# Changing a minibinder against a Proteus mirabilis TetR/AcrR regulator

The target is a TetR/AcrR family transcriptional regulator from Proteus mirabilis.

Target sequence: MRECYLLQVKHAVQKLDEVPTYDDKWQELTALFSLCVDHIYQCKNELIPLQEVISVLGWKEWEEIDANILIPRIQHCVDILFAEKQICAYSPAIVVNLIYGFITHIAINLKNEASLPKEACSDFKAIFADFLIGVKQASPQRHHHMA

Starting binder: GISEKKLKKYAKKLKKMGLKDIAKAIDAIRKAIKKSKGNKKKLKKDLKKIEKKDLKKAKKEAAKNGSKEALKALADLKYYLNDAKLIVKLN

Predicted complex (target, then binder):
């Protein structure tokens, strides 16, 4: 029951470890997102359904475990991009939350739908790539007058 | 996982770069994992202390220094701390 879910969590951690560390953290974010979407889609029929997981653990515990697997990896990538000044326009915390929100929203919707066409998987990846381009290209005017 | 040898090496490098508080925080995580010997309650307690004290000092050092290297080191520290917390939750 609970132990079966924890084994699934350990498997997901191992899957995330398969994404290499890239010097280009944009590439690492792209690889992380692609792995997550592919994993969600591939395991739709094999994984413990989210409703069953939540009924055993409760919403609070599930959210804490799920967020602690993925968010730290995303946070690290975004923080590095911010340190490199490749993300200038937006708060790193908000960017992290939106990326995590994309992944969790996809996971929830795949569980709630009878089927998704395979084009949906490639569309999720394409939209995410456009989101990252937008975050990268946004360059608000820096003003130091307020300092 | 986190390699003790890699953390020790990184902490030494950061000390030589003048990032003493970040290095100390990383070394504290390394020592906490080693000393716990699988005792989850002890590791959880030690990680909370590191987060309250050592991470706070490391954040101040990174902000004051402001360099790319200092900010990247802080990002690494935060990631290692969360990875150590995950060990507690999964084991």
């Amino acid at each position: 029951m609970r132990e079966c879910y924890l084994l699934q969590v350990k498997h997901a951690v191992q899957k995330l470890d398969e994404v290499p560390t890239y010097d280009d953290k944009w590439q690492e974010l792209t690889a992380l997102f692609s792995l997550c979407v592919d994993h969600i889609y591939q395991c739709k029929n094999e994984l413990i359904p989210l409703q069953e997981v939540i009924s055993v653990l409760g919403w609070k515990e599930w959210e804490e475990i799920d967020a602690n697997i993925l968010i730290p990896r995303i946070q690290h990538c975004v923080d590095i991009l911010f340190a490199e000044k490749q993300i200038c326009a937006y708060s790193p915390a908000i960017v992290v939350n939106l990326i995590y929100g994309f992944i969790t929203h996809i996971a929830i919707n795949l569980k709630n739908e009878a089927s998704l066409p395979k084009e949906a998987c490639s569309d999720f990846k394409a939209i995410f790539a456009d989101f990252l381009i937008g975050v990268k290209q946004a360059s608000p005017q820096r003003h130091h007058h307020m300092a | 996982g986190i390699s003790e040898k890699k953390l020790k090496k990184y902490a030494k490098k950061l000390k030589k770069m003048g990032l003493k508080d970040i290095a100390k925080a990383i070394d504290a995580i390394r020592k906490a994992i080693k000393k716990s010997k699988g005792n989850k309650k002890k590791l959880k307690k030690d990680l909370k202390k590191i987060e309250k004290k050592d991470l706070k000092k490391a954040k101040k050092e990174a902000a004051k220094n402001g360099s790319k290297e200092a900010l990247k080191a802080l990002a690494d520290l935060k990631y290692y701390l969360n990875d150590a917390k995950l060990i507690v939750k999964l084991n």

Every structure and outcome here is computed rather than measured, with each effect judged by comparing predicted interfaces.

## 1. A75->E

The starting binder is our first reference. Its A75, on helix 4, rests against target I80. Would A75->E tighten or loosen the grip on the target?

Prediction: Loosen it, by a lot. The mutant has no reliable modelled pose. A larger, charged side chain probably fits poorly against the nonpolar isoleucine.

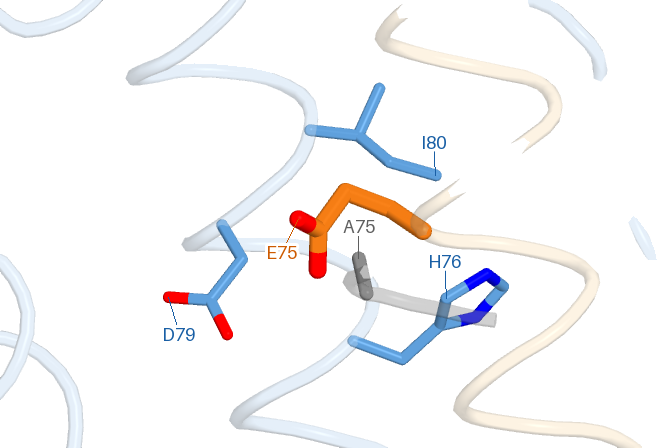
A75->E near target H76, D79 and I80, with the old side chain gray, the new one orange and target residues blue. Only one of the repeated predictions is pictured each time, with dashes for its possible hydrogen bonds; the description keeps to bonds found in a majority of the models.

## 2. K68->Q + Y79->R + L86->K + L90->V

Along helix 4, K68 touches target E84, Y79 lies against target P72, R73 and H76, L86 meets target V13 and N68, and L90 meets target V9. Is the binder improved by these four changes?

Prediction: It appears not; modelled binding worsens. Q68 keeps its contact and K86 forms a salt bridge with target D17, but R79 sits near the positive target R73, V90 loses steady contact, and binder K78 loses its salt bridge to target D79. Repulsion and lost packing may both contribute.

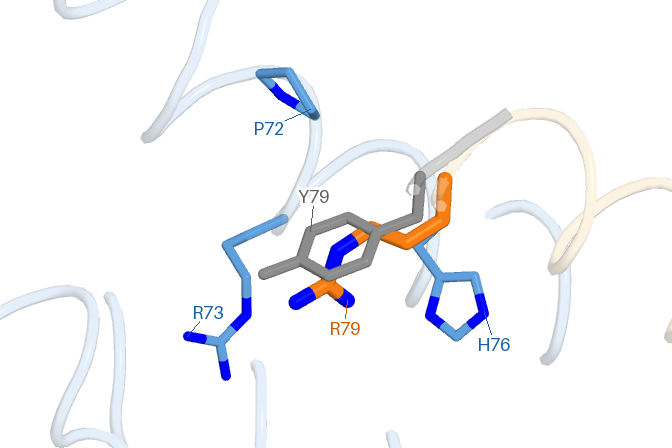
Y79->R beside target P72, R73 and H76.

## 3. K89->L

Binder K89, near the end of helix 4, only grazes target E64 and N68. Does K89->L compromise binding relative to the reference?

Prediction: No, it is a computed improvement, and this mutant becomes the reference. L89 settles against target E64, I65 and N68. Leucine likely gives this patch a better packing surface than a flexible lysine whose charged tip prefers water.

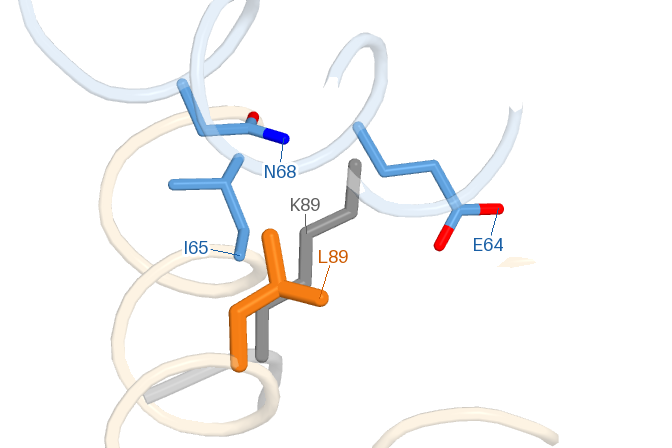
K89->L beside target E64, I65 and N68.

## 4. D83->K

Binder D83, on helix 4, makes no lasting contact with the target. Does the D83->K mutant bind more tightly than the reference?

Prediction: No, predicted binding is essentially unchanged, so the reference stays. K83 does form a salt bridge with target D17. Such pairs can gain little overall, because both charges give up some contact with water.

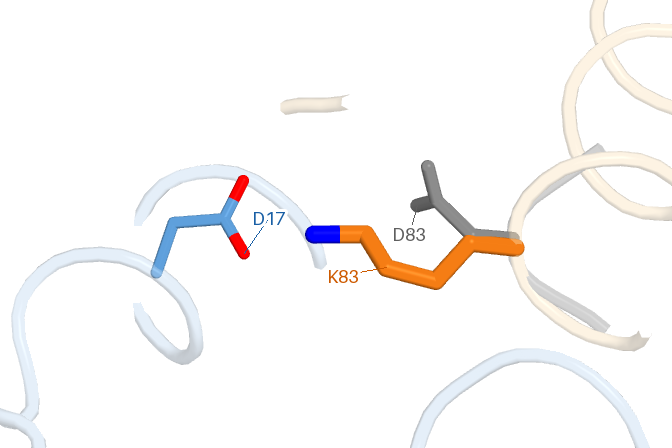
D83->K with target D17.

## 5. K68->I + L71->S + Y79->I + L86->G

Binder K68 and L71 touch target E84 and A83 respectively. Y79 covers target P72, R73 and H76, and L86 meets target V13 and N68. Would these changes tighten or loosen the grip?

Prediction: Loosen it greatly. No dependable binding arrangement emerges. Smaller side chains may strip away packing, and glycine may destabilize helix 4, but the effects cannot be separated.

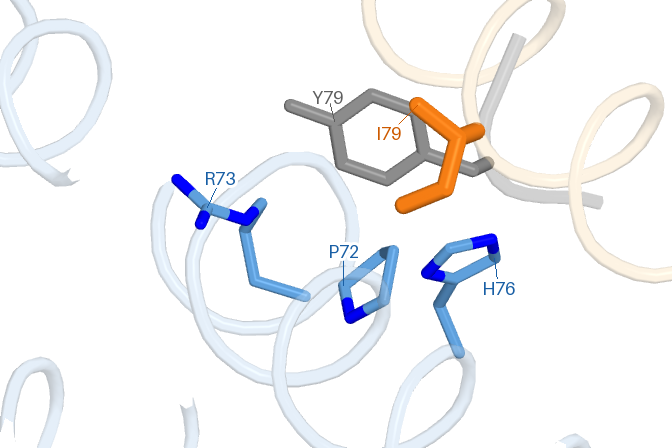
Y79->I beside target P72, R73 and H76.

## 6. K68->T

Binder K68 leans on target E84 from the early part of helix 4. Is the binder improved by K68->T?

Prediction: It appears so, and T68 joins L89 in the reference. Threonine still touches target E84 and adds a hydrogen bond to the backbone of target A83. Its short side chain probably presents a hydroxyl at the right distance, with little flexibility to lose.

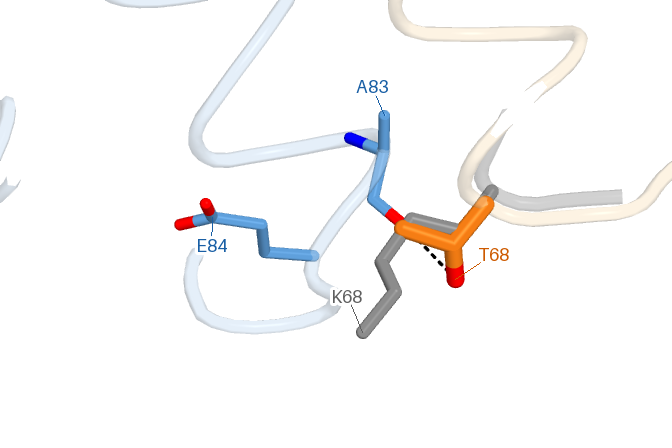
K68->T beside target A83 and E84.

## 7. A75->R + Y79->Q + L89->R + L90->I

Binder A75 faces target I80, and Y79 covers target P72, R73 and H76. In this reference, L89 touches target E64 and N68, and L90 touches target V9 and K10. Do these changes compromise binding?

Prediction: Yes, modelled binding suffers badly, and the binder cannot be placed with confidence. Arginine may crowd position 75, as glutamate presumably does, though the other changes also disturb packing residues.

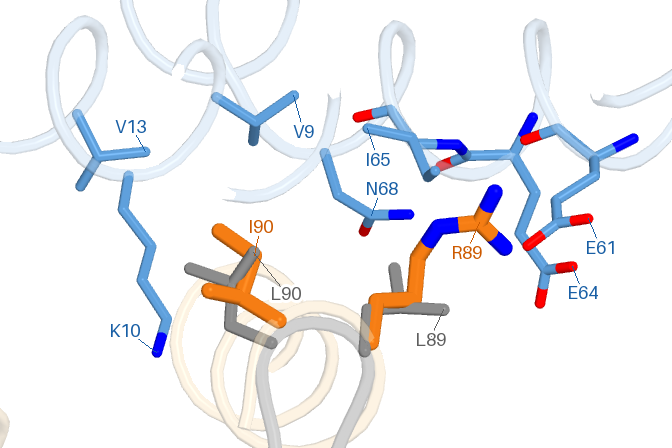
L89->R + L90->I, overlaid on the reference pose, near target V9, K10, V13, E64, I65 and N68.

## 8. L86->Q

Binder L86 spans target V13 and N68. Does the L86->Q mutant bind more tightly than the reference?

Prediction: No; binding is expected to be weaker. Q86 hydrogen-bonds to the backbone of target N68 and touches target I69, but leaves target V13. In this setting, the polar bond apparently does not repay the lost hydrophobic contact.

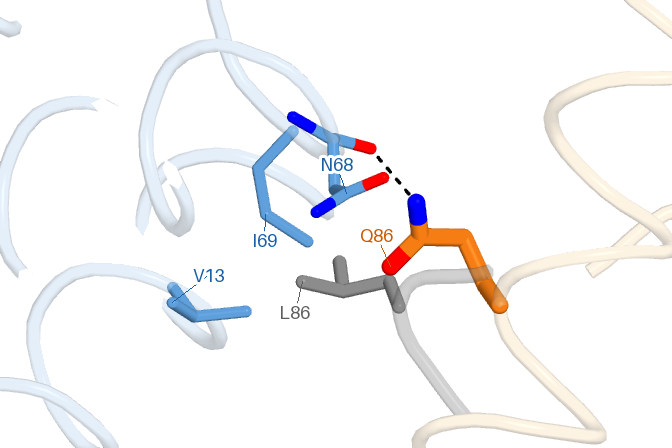
L86->Q among target V13, N68 and I69.

## 9. K56->P + N82->S + D83->K + L86->Q

Binder K56, on helix 3, and D83 have no stable target contacts. N82 touches target P72, and L86 touches target V13 and N68. Would this combination tighten or loosen the grip?

Prediction: Tighten it, in the model, and all four changes enter the reference. S82 stays against target P72, K83 pairs with target D17, and Q86 bonds to the backbone of target N68 while resting against that residue and target I69. P56 has no steady target partner.

The contacts do not readily explain the gain, since D83->K alone is neutral and L86->Q alone is harmful. The changes may cooperate, or the other two may matter, but none can take the credit individually.

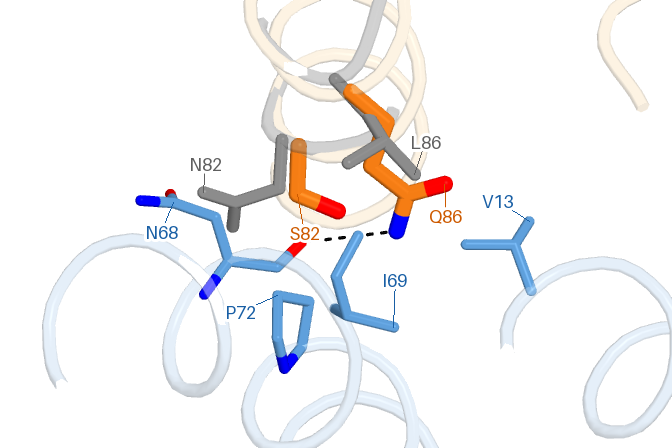
L86->Q + N82->S near target V13, N68, I69 and P72.

## 10. L71->K + K78->E + Y79->F + K83->N

Binder L71 touches target A83, and Y79 covers target P72, R73 and H76. K78 and K83 form salt bridges with target D79 and D17. Is the binder improved by changing all four?

Prediction: It appears not; computed binding worsens sharply. K71 and F79 keep their packing partners, but both salt bridges vanish and E78 puts a negative charge beside target D79. Binder T68, L89 and L90 also lose contacts. The charge reversal is a plausible contributor.

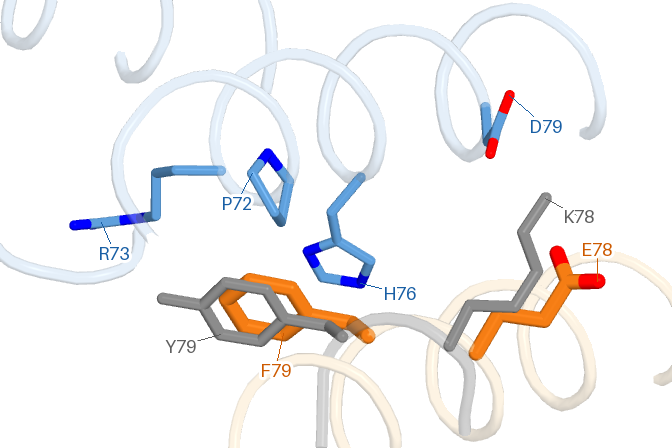
Y79->F + K78->E beside target P72, R73, H76 and D79.

## 11. Y79->K

The ring of binder Y79 lies across target P72, R73 and H76. Does Y79->K compromise binding relative to the reference?

Prediction: Yes, it weakens predicted binding. K79 retains only target H76, and the salt bridges from binder K78 and K83 disappear. A broad aromatic ring probably covers this stretch of helix better than a thin, charged chain, and may help keep its neighbors aligned.

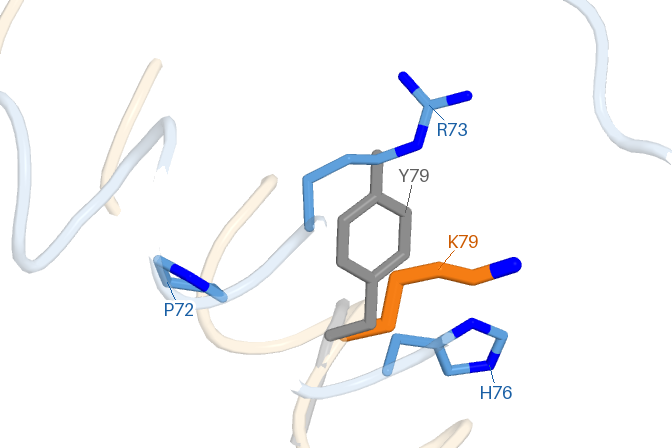
Y79->K beside target P72, R73 and H76.

## 12. K15->E

Binder K15 sits on helix 1, without a regular target partner. Does the K15->E mutant bind more tightly than the reference?

Prediction: No, modelled binding is about the same, and the change is not kept. E15 finds no partner either, which likely explains why this charge reversal is tolerated.

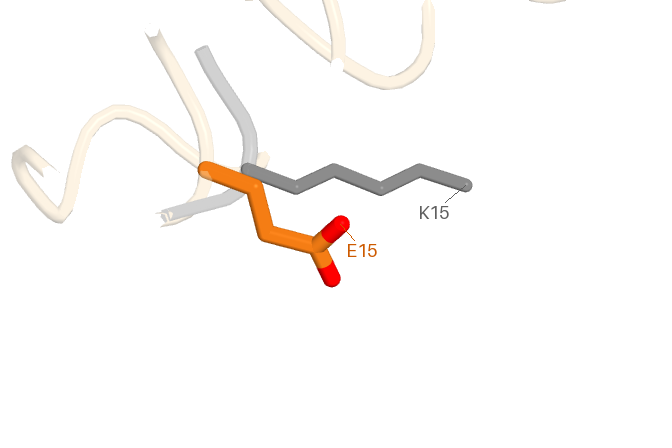
K15->E, with no target residue near enough to draw.

## 13. G1->S

G1, in the loop at the binder's N-terminus, just brushes target D17. Would G1->S tighten or loosen the grip?

Prediction: Neither, likely, so the reference stays. S1 has no persistent target contact, suggesting that the original glancing touch contributes little.

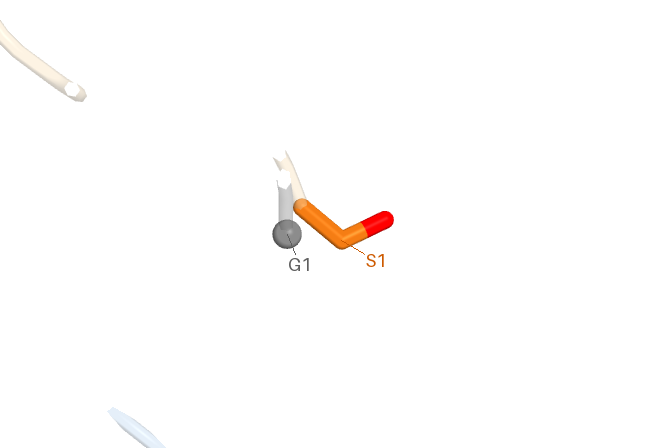
G1->S, with no target residue within drawing range.

## 14. G1->K + T68->S + Y79->M + Q86->Y

Binder G1 grazes target D17, T68 bonds to the backbone of target A83, Y79 covers target P72, R73 and H76, and Q86 engages target N68 and I69. Is the binder improved by this set?

Prediction: It appears not; predicted binding is far worse. S68 keeps the backbone bond. K1 and Y86 both engage target D17, while binder K83 loses its bridge to it. Y86 also gives up the bond to target N68, and M79 touches only target H76. Competition for one aspartate and reduced packing at position 79 may outweigh the new contacts.

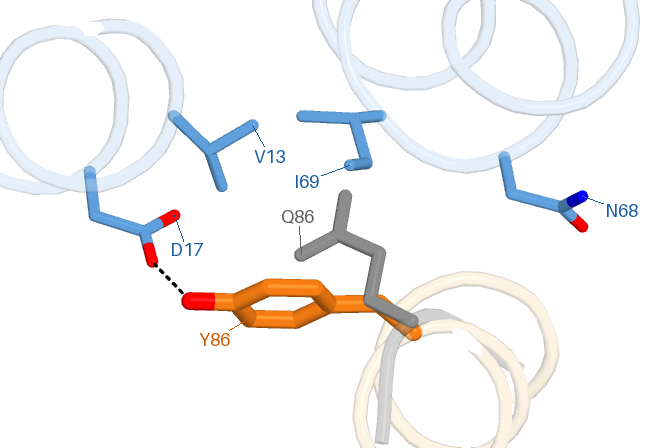
Q86->Y among target V13, D17, N68 and I69.

## 15. L89->Y

In the current reference, binder L89 rests on target I65. Does L89->Y compromise binding?

Prediction: No, it is expected to match the reference, which keeps L89. Y89 instead lies against target E64 and hydrogen-bonds to it, apparently an even trade for the hydrophobic contact.

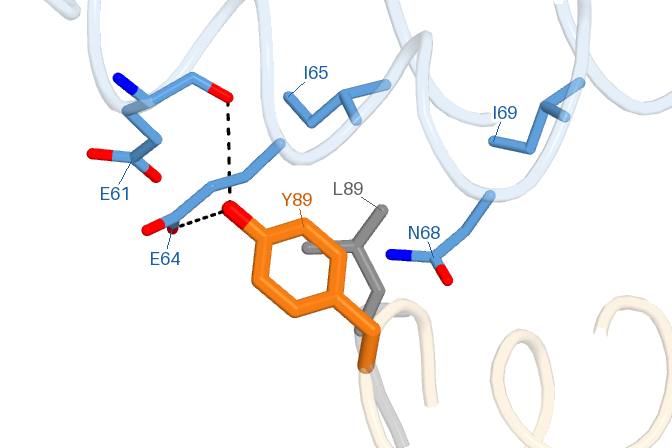
L89->Y near target E61, E64, I65, N68 and I69.

## 16. D76->L + Y79->F + K83->R + L89->F

Binder D76 hydrogen-bonds to target H76, Y79 covers target P72, R73 and H76, K83 pairs with target D17, and L89 touches target I65. Does this mutant bind more tightly than the reference?

Prediction: No; computed binding is much weaker. F79 and R83 preserve their contacts, and F89 meets target E64, I65 and N68. However, L76 hardly reaches target H76, and binder L90 loses a backbone hydrogen bond to target K10. Losing the aspartate's bond may matter, though the contacts only partly explain so large a drop.

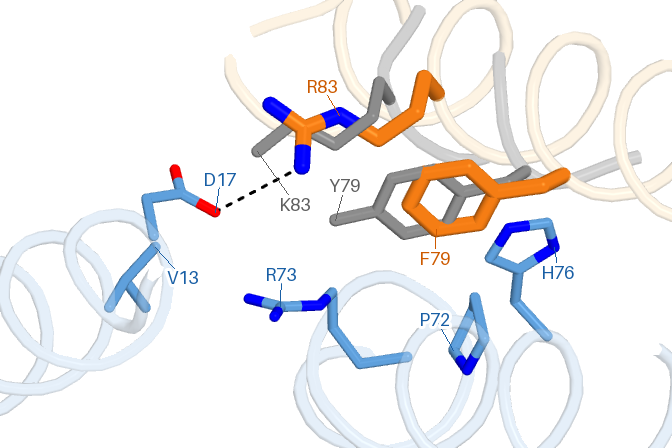
Y79->F + K83->R near target V13, D17, P72, R73 and H76.

## 17. E4->R

Binder E4, on helix 1, has no sustained contact with the target. Would E4->R tighten or loosen the grip?

Prediction: Probably neither, and the reference stands. R4 makes no steady contact. The backbone bond from binder L90 to target K10 disappears here too, so that bond seems dispensable by itself.

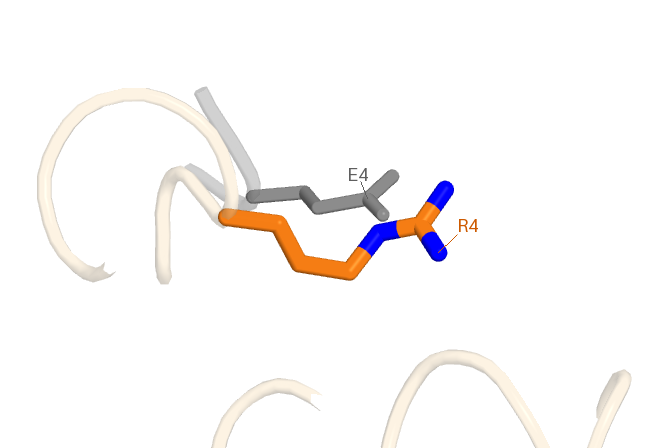
E4->R, with no target residue close enough to show.

## 18. L71->P + A75->M + Y79->M + L90->K

Binder L71 and A75 sit against target A83 and I80. Y79 covers target P72, R73 and H76, while L90 nestles among target V9, K10 and V13. Is the binder improved by these changes?

Prediction: It appears not; modelled binding falls steeply, leaving no trustworthy pose. Proline could distort helix 4, methionine could crowd position 75, and lysine is a poor match for the target's valines. Any of these might contribute.

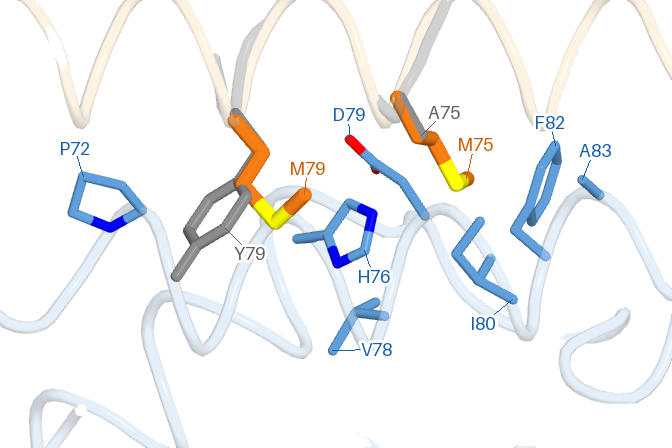
A75->M + Y79->M, overlaid on the reference pose, near target P72, H76, D79, I80 and A83.

## 19. D76->S + K78->N + K83->I + L90->Q

Binder D76 bonds to target H76, K78 and K83 pair with target D79 and D17, and L90 lies against target V9, K10 and V13. Do these changes compromise binding?

Prediction: Yes, predicted binding is severely compromised. S76 keeps its hydrogen bond, but N78, I83 and Q90 all lack steady contacts. Binder T68, Q86 and L89 lose interactions too, although A75 gains a touch on target D79. Removing two salt bridges and a hydrophobic anchor together probably loosens much of the helix's hold.

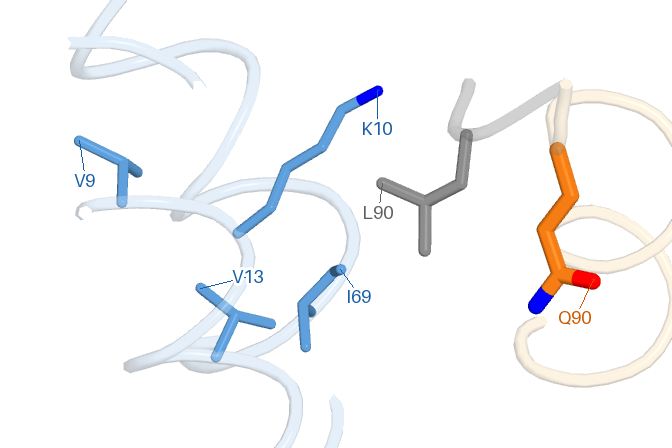
L90->Q near target V9, K10, V13 and I69.

## The final design and what the target wants

The best design is mutant 9, which carries K56->P + K68->T + N82->S + D83->K + L86->Q + K89->L relative to the start. It is predicted to bind far better than the starting binder, with a confidently modelled interface.

Final sequence: GISEKKLKKYAKKLKKMGLKDIAKAIDAIRKAIKKSKGNKKKLKKDLKKIEKKDLPKAKKEAAKNGSTEALKALADLKYYLSKAKQIVLLN

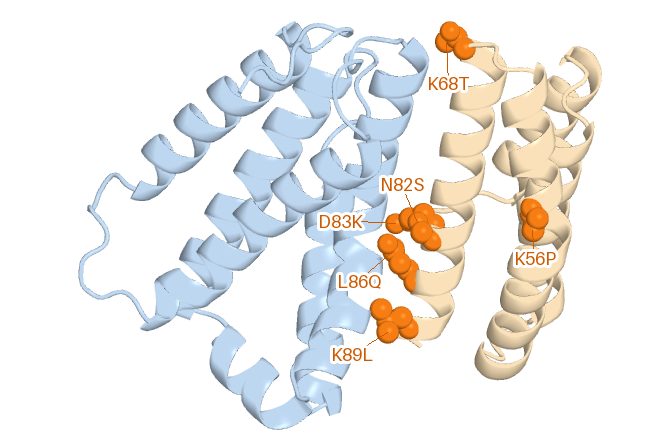
The whole final complex, with the target pale blue, the binder pale orange and side chains that differ from the start as orange spheres.

The predictions favor an interface carried by binder helix 4, with the clearest gains near its ends. At position 68, threonine reaches the backbone of target A83. At position 89, leucine packs against target I65, and tyrosine does about as well.

Between them, the predictions favor a small A75 against target I80 and an aromatic Y79 across target P72, R73 and H76. The best design also pairs binder K72, K78 and K83 with target E84, D79 and D17, bonds D76 to target H76, and sets L71, S82 and L90 against target A83, P72 and the V9/V13 patch. Their individual value is less certain. Q86 is favored only alongside the changes that accompany it.

The changes to avoid, by these predictions, are a bulky, charged residue at binder position 75 and a positive one in place of Y79. Combinations that put a negative charge beside target D79, make position 90 polar, or introduce proline or glycine into helix 4 also fare badly. The charge reversals tried on helix 1 make little difference, and an extra salt bridge or hydrogen bond does not by itself ensure better predicted binding.